The starting design was a helical minibinder of 72 residues, modelled against a cold shock domain-containing protein from an Actinomycetes bacterium.

Target sequence: MKGVMLWFDEAKDYGFILTEDEERLYVNRDGFVDGAPVGRCARLPVRLMVAERDGRRMATEVSLVSEEPHGRARRRSTAIRASWR

Starting binder: SAEAQRYAEMADRLYVIAERDGELDKYRPAIEAAVHAAFGDRRAKREFRRLFRELAKENPEVARLFEKFYGQ

Predicted structure:
């Protein structure tokens, strides 16, 4: 499913995603495929899966999505991308 | 649930204020309590009210959010 980052607190390793269904989902560092975002991430588009653990709904398999021709969807700098995978 | 989403929304609003004002360390206990409250933790709901009220005493913007969240 699709969503956008709301925030991610790098000191505590968690944050929230707003889904296309307007649900706010918790996400921790382990929920990201290629590592959590570094720095300000508000409104960055993501793809995600919903997981339920111990009755808690949370985001998992989260990856950043590039919907515009920013070059991010086509890996232009392998060294930088590899460093946070 | 609608209640869980209310707590999650308030955690988001408090995070935005805290980051904007450079006071994230001060706000984190309340934000964390709101996150746990969103997961249904009853002790966290009580702790969130207490911490939120303390922030509201120091910041009129937070006081307005407190009143909207607990008032009618």

The binder laid its first two helices across the target's strands. From helix 1, Q5, A8, E9 and D12 gathered around target R24, while D12 and Y15 met target W7. From helix 2, I31, V35 and F39 covered the target's aromatic W7, Y14, F16 and Y26, and R28 and E32 formed salt bridges with target D9 and K12, respectively. All structures and effects on binding described here were computed, not measured.

## Trial 1: E32G

Binder E32 paired with target K12 and rested against Y14. The predicted effect of E32G was strongly unfavorable for binding, and no reliable pose emerged. Glycine removed the charged side chain and may also have loosened helix 2.

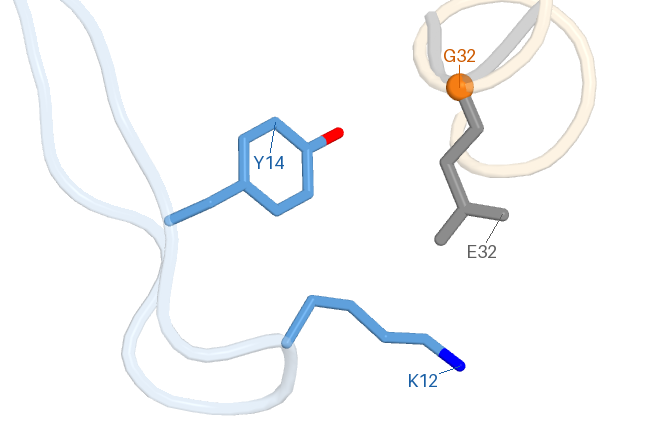
E32G overlaid on the earlier pose near target K12 and Y14, with the old side chain gray, the new residue orange and target residues blue. Only one of the repeated predictions is pictured each time, with dashes for its possible hydrogen bonds; the text counts only contacts that most of the models share.

## Trial 2: R28N

R28N replaced the helix 2 arginine that bridged to target D9 and leaned on K12. Predicted binding moved sharply downward, with no dependable placement of the binder. Short, neutral asparagine probably could not replace arginine's reach and attraction to D9.

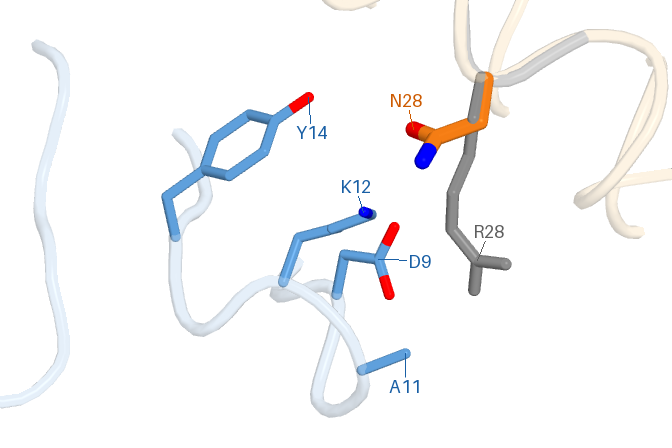
R28N on the earlier pose, with target D9, A11, K12 and Y14.

## Trial 3: E32L

E32L put a hydrophobic side chain in place of the glutamate touching target K12 and Y14. The variant was predicted to be a far weaker binder than the current lead, still the starting design. Its pose was uncertain. Leucine suits helices, so lost charge seemed a likelier explanation than a loosened backbone.

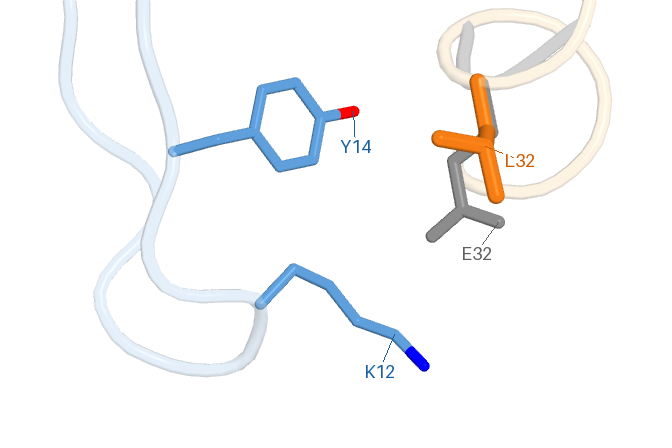
E32L on the earlier pose, beside target K12 and Y14.

## Trial 4: A38M

Binder A38, on helix 2, had no consistent contact with the target. Against the current lead, A38M came out better in predicted binding and was carried forward. Methionine packed against target F16, apparently reaching an aromatic surface too distant for alanine.

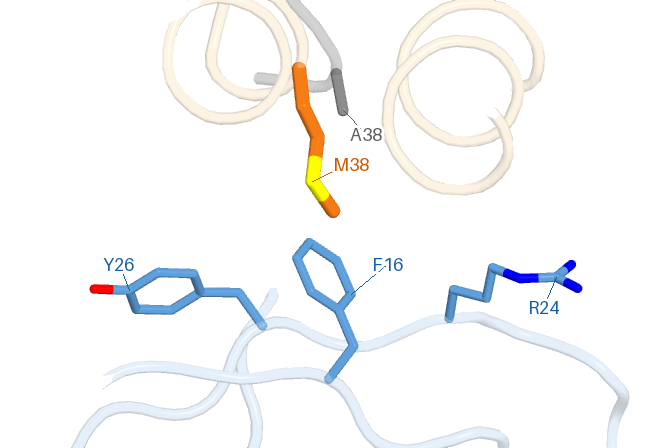
A38M with target F16, R24 and Y26.

## Trial 5: R42K

R42K exchanged one positive side chain for another on helix 3, where arginine made no lasting target contact. Its computed binding was judged equivalent, and the mutation was not kept. Lysine did not engage the target either, which probably explained the tie.

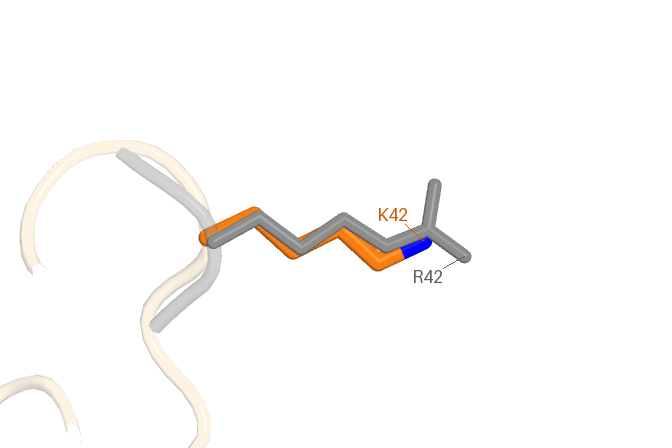
R42K, with no target residue close enough to show.

## Trial 6: M38F

M38F placed an aromatic ring where binder M38 lay against target F16. This variant was predicted to bind better and became the current lead. F38 kept the F16 packing and added a backbone hydrogen bond to target R56. Binder D12 traded its hydrogen bond to target W7 for packing against L6 and W7, while binder E32 eased off target Y14. A flat, rigid ring plausibly suited this aromatic patch better than a flexible chain.

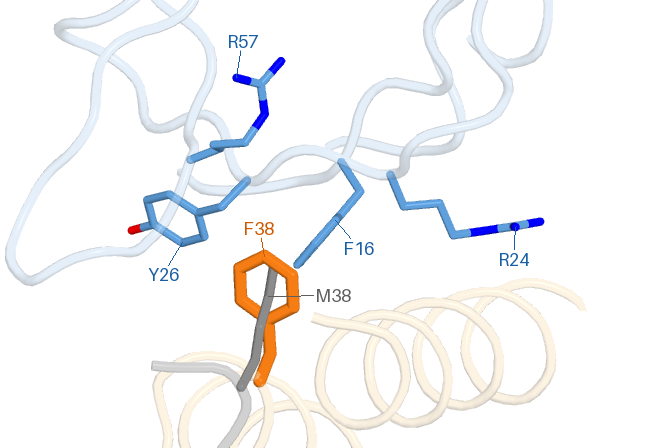
M38F with target F16, R24, Y26 and R57.

## Trial 7: E32M

In the current lead, binder E32 only grazed target K12 and Y14. The modelled effect of E32M was highly unfavorable for binding, leaving no trustworthy pose. Such faint contacts did not explain the loss, although attraction between glutamate and K12 may have mattered even at a distance.

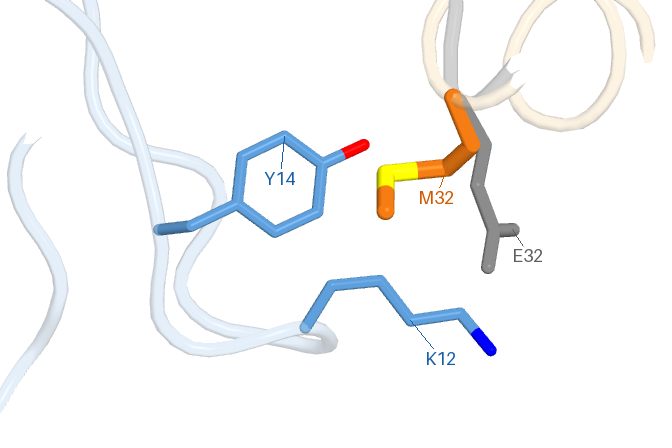
E32M on the earlier pose, near target K12 and Y14.

## Trial 8: A63R

A63R added a positive charge on helix 4, where alanine had no steady partner on the target. Predicted binding showed no clear shift, and A63 stayed. Arginine likewise found no partner, probably being too remote. Binder F39 gained packing against target M58 without evident benefit.

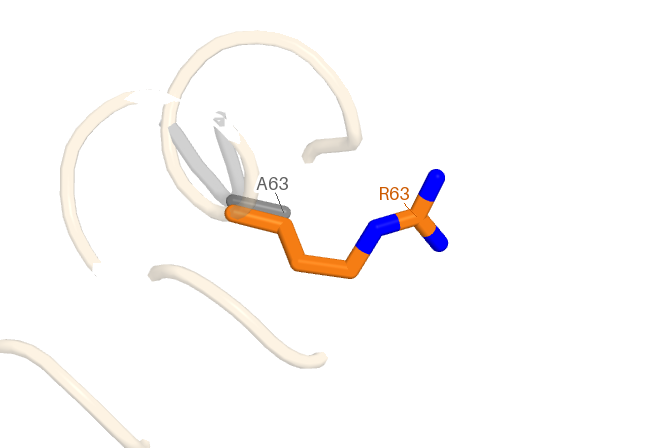
A63R, with no target residue within drawing range.

## Trial 9: I31V

I31V shortened the helix 2 side chain resting on target W7. The variant was computed to be neither stronger nor weaker as a binder and was set aside. Valine still packed against W7, suggesting that either branched side chain sufficed. Elsewhere, binder E19 lost its salt bridge with target R40.

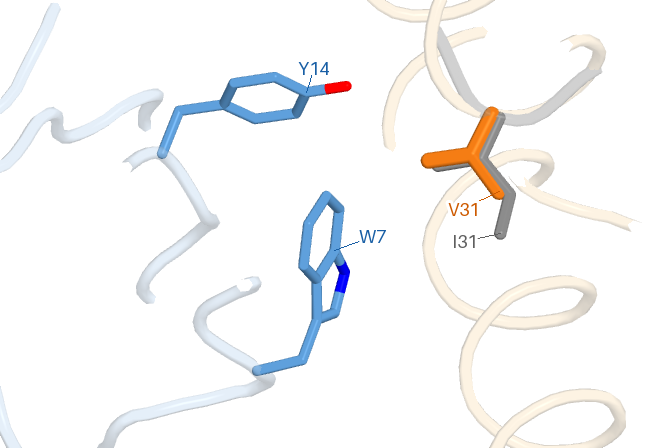
I31V with target W7 and Y14.

## Trial 10: A11D

Binder A11, on helix 1, just brushed target W7. Compared with the current lead, A11D came out far worse in predicted binding. The binder adopted a different pose, with D11 forming salt bridges to target R40 and R43. The original arrangement may have accommodated aspartate poorly, and the new charge pairs evidently did not compensate.

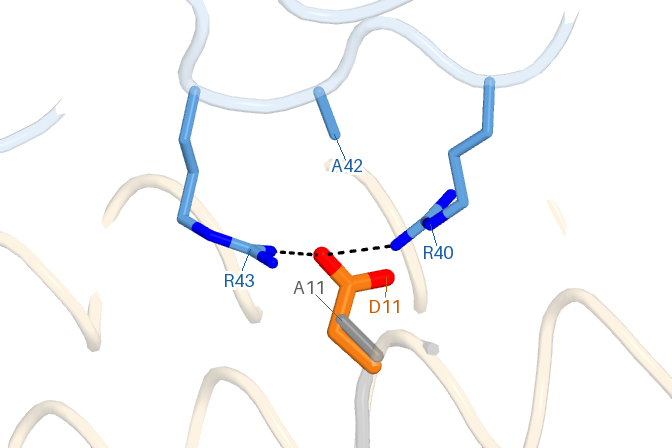
A11D with target R40, A42 and R43, the old binder overlaid on the new pose.

## Trial 11: A11R

A11R put a long, positive side chain in place of the same alanine skimming target W7. Its modelled binding was judged much worse, and no convincing pose was found. With both charges disfavored, the site probably needed something small or nonpolar, though these trials could not separate size from charge.

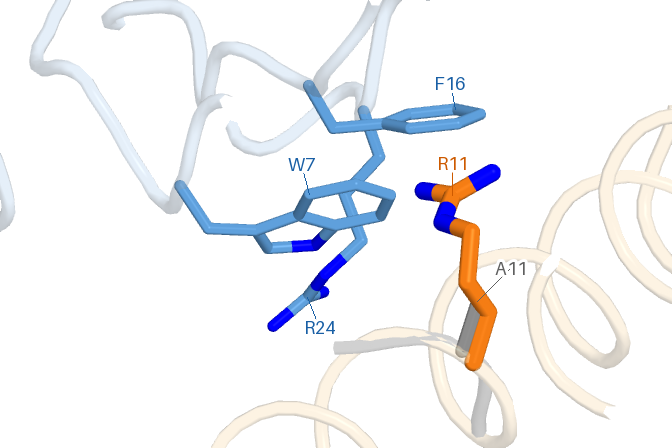
A11R on the earlier pose, with target W7, F16 and R24.

## Trial 12: R28H

R28H substituted histidine for the arginine that paired with target D9 and lay against K12. This variant was expected to bind worse, so R28 remained. Histidine touched both residues and hydrogen-bonded to D9, but the salt bridge was gone, as was binder D12's packing against target L6. That partial replacement may explain why the loss was milder than with asparagine.

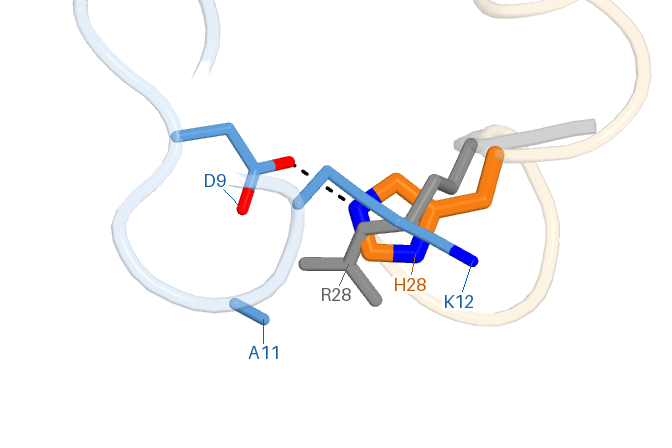
R28H with target D9, A11 and K12.

## Trial 13: Q5M

Binder Q5, early in helix 1, lay against target E23 and R24 and hydrogen-bonded to the R24 backbone. The predicted effect of Q5M was severely unfavorable for binding, and the pose became uncertain. Methionine is similar in size but lacks the amide, suggesting that the hydrogen bond helped anchor the helix.

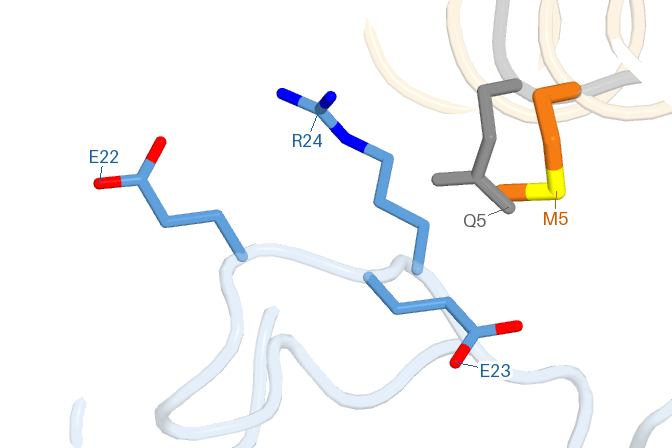
Q5M with target E22, E23 and R24.

## Trial 14: A8V

A8V enlarged the helix 1 alanine tucked against target F16 and R24. Computed binding fell steeply. Valine kept both partners, and new contacts linked binder S1, A11 and D12 to target G55, F16 and R24, respectively. However, binder Q5 lost its packing against target E23 and R24, and binder E9 came off R24. The extra bulk probably shifted the helix out of its close fit.

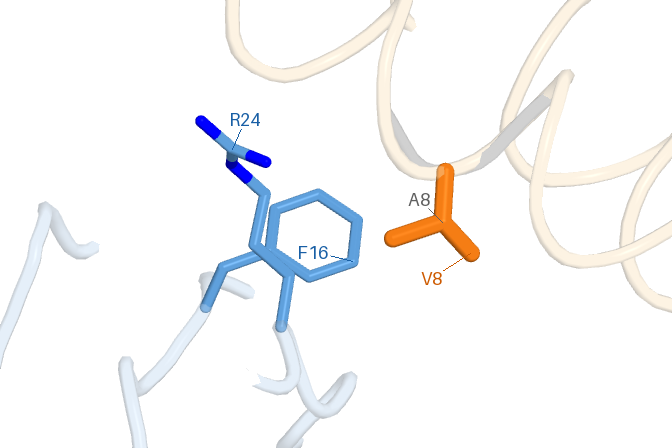
A8V with target F16 and R24, the old binder overlaid on the new pose.

## Trial 15: D12T

Binder D12, on helix 1, rested against target L6 and W7 and formed a salt bridge with R24. Set against the current lead, D12T came out better in predicted binding and was adopted alongside F38. Threonine gave up the salt bridge, retained the packing and hydrogen-bonded to W7. A small, neutral side chain with both a methyl and a hydroxyl likely suited this largely nonpolar spot better than a carboxylate.

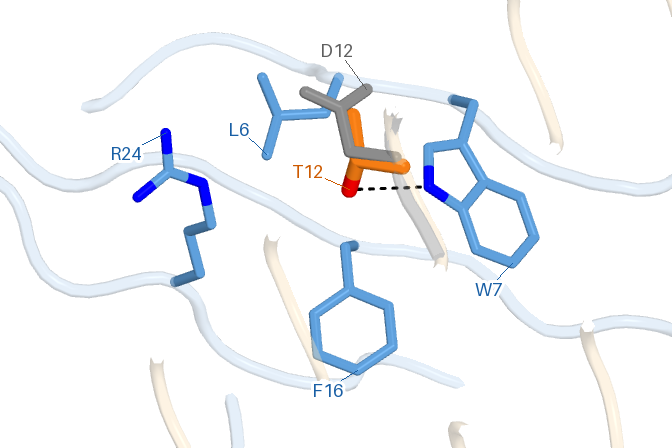
D12T with target L6, W7, F16 and R24.

## Trial 16: F39N

F39N removed the helix 2 ring that lay against target Y26 and R56, at a position that also made a backbone hydrogen bond to R56. Its predicted binding was judged worse. Asparagine preserved the R56 interactions but lost Y26, pointing to aromatic packing as the missing contribution.

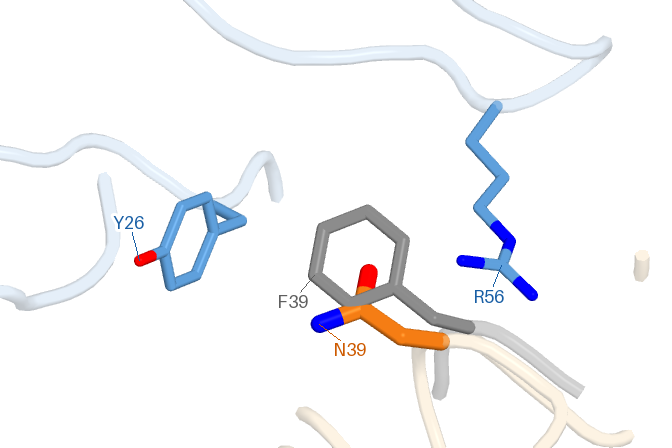
F39N with target Y26 and R56.

## Trial 17: E19D

E19D shortened a helix 1 glutamate that made only glancing contact with target R40. This variant was expected to bind about as well as the current lead and was not retained. Aspartate had no persistent target contact, so the link to R40 probably contributed little.

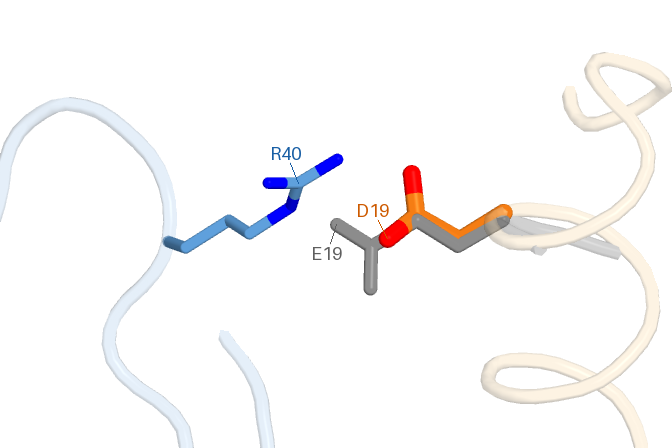
E19D with target R40.

## Trial 18: T12M

Binder T12 sat against target L6 and W7, with a hydrogen bond to W7. The computed effect of T12M was very unfavorable for binding, and the binder could not be placed reliably. Methionine lacked the hydroxyl and was perhaps too long for a site that had accepted the short, polar aspartate and threonine.

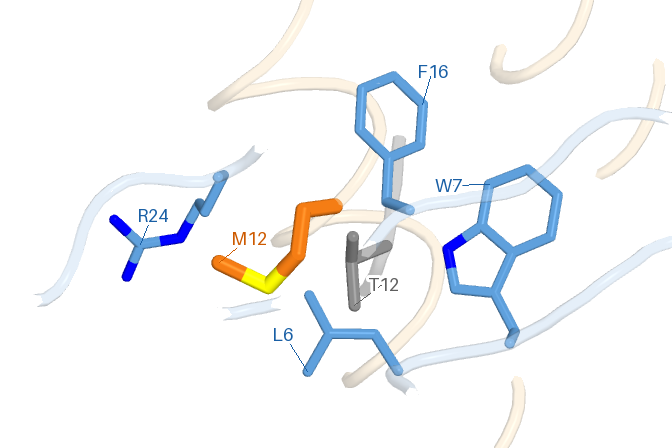
T12M with target L6, W7, F16 and R24.

## Trial 19: A8W

A8W introduced the largest side chain where binder A8 met target F16 and R24. The variant was predicted to be a much weaker binder than the current lead, with no well-defined pose. Together with the valine result, this suggested room for little more than a methyl group.

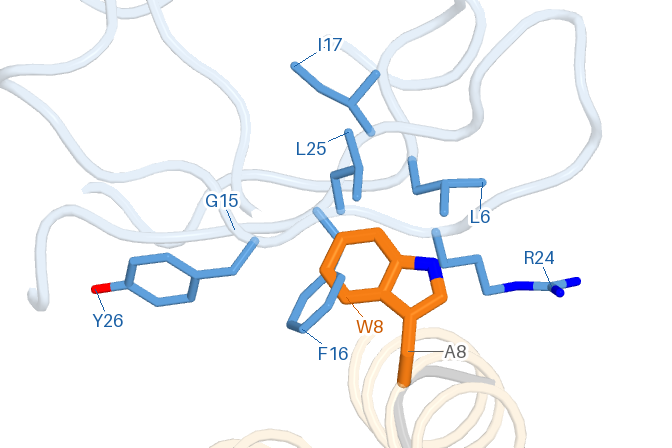
A8W on the earlier pose, among target residues including L6, F16, R24 and Y26.

## The resulting design

The best design carried D12T and A38F, the latter reached by way of methionine. Its predicted binding was far better than that of the starting design.

Final binder: SAEAQRYAEMATRLYVIAERDGELDKYRPAIEAAVHAFFGDRRAKREFRRLFRELAKENPEVARLFEKFYGQ

In its confidently modelled interface, binder F38 lay against target F16 and Y26. Binder Y15 packed against target W7 and D9 and hydrogen-bonded to the F8 backbone.

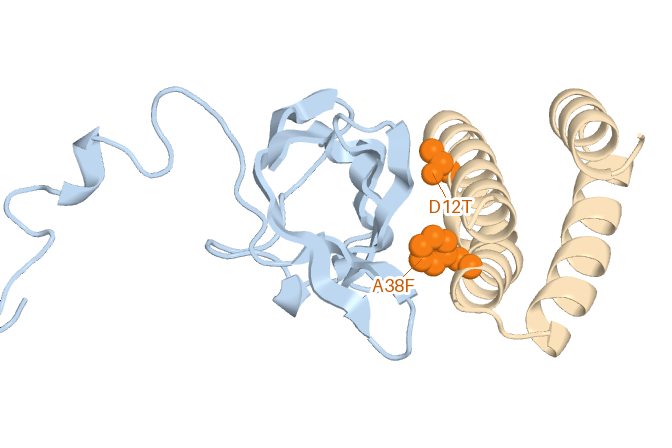
The whole final complex, with the target pale blue, the binder pale orange and the side chains changed by D12T and A38F as orange spheres.

The predictions favored a binder that covered the target's aromatic face with hydrophobic side chains from helix 2: phenylalanines at 38 and 39 against target F16 and Y26, and isoleucine or valine at 31 against W7. Binder Y15 and V35 also lined this face but were never varied. On helix 1, the preference was for compact residues, with alanine at 8 and 11 and threonine at 12 to hydrogen-bond with target W7.

Around that core, the predictions favored binder Q5 against the backbone of target R24, a positive R28 opposite target D9 and a negative E32 near target K12. The mutations tried at binder positions 19, 42 and 63 made little difference. The changes predicted to weaken binding, and so to avoid, were added bulk at 8 or 12, larger charged residues at 11, and loss of the amide at 5, the charge at 28 or 32, or the ring at 39.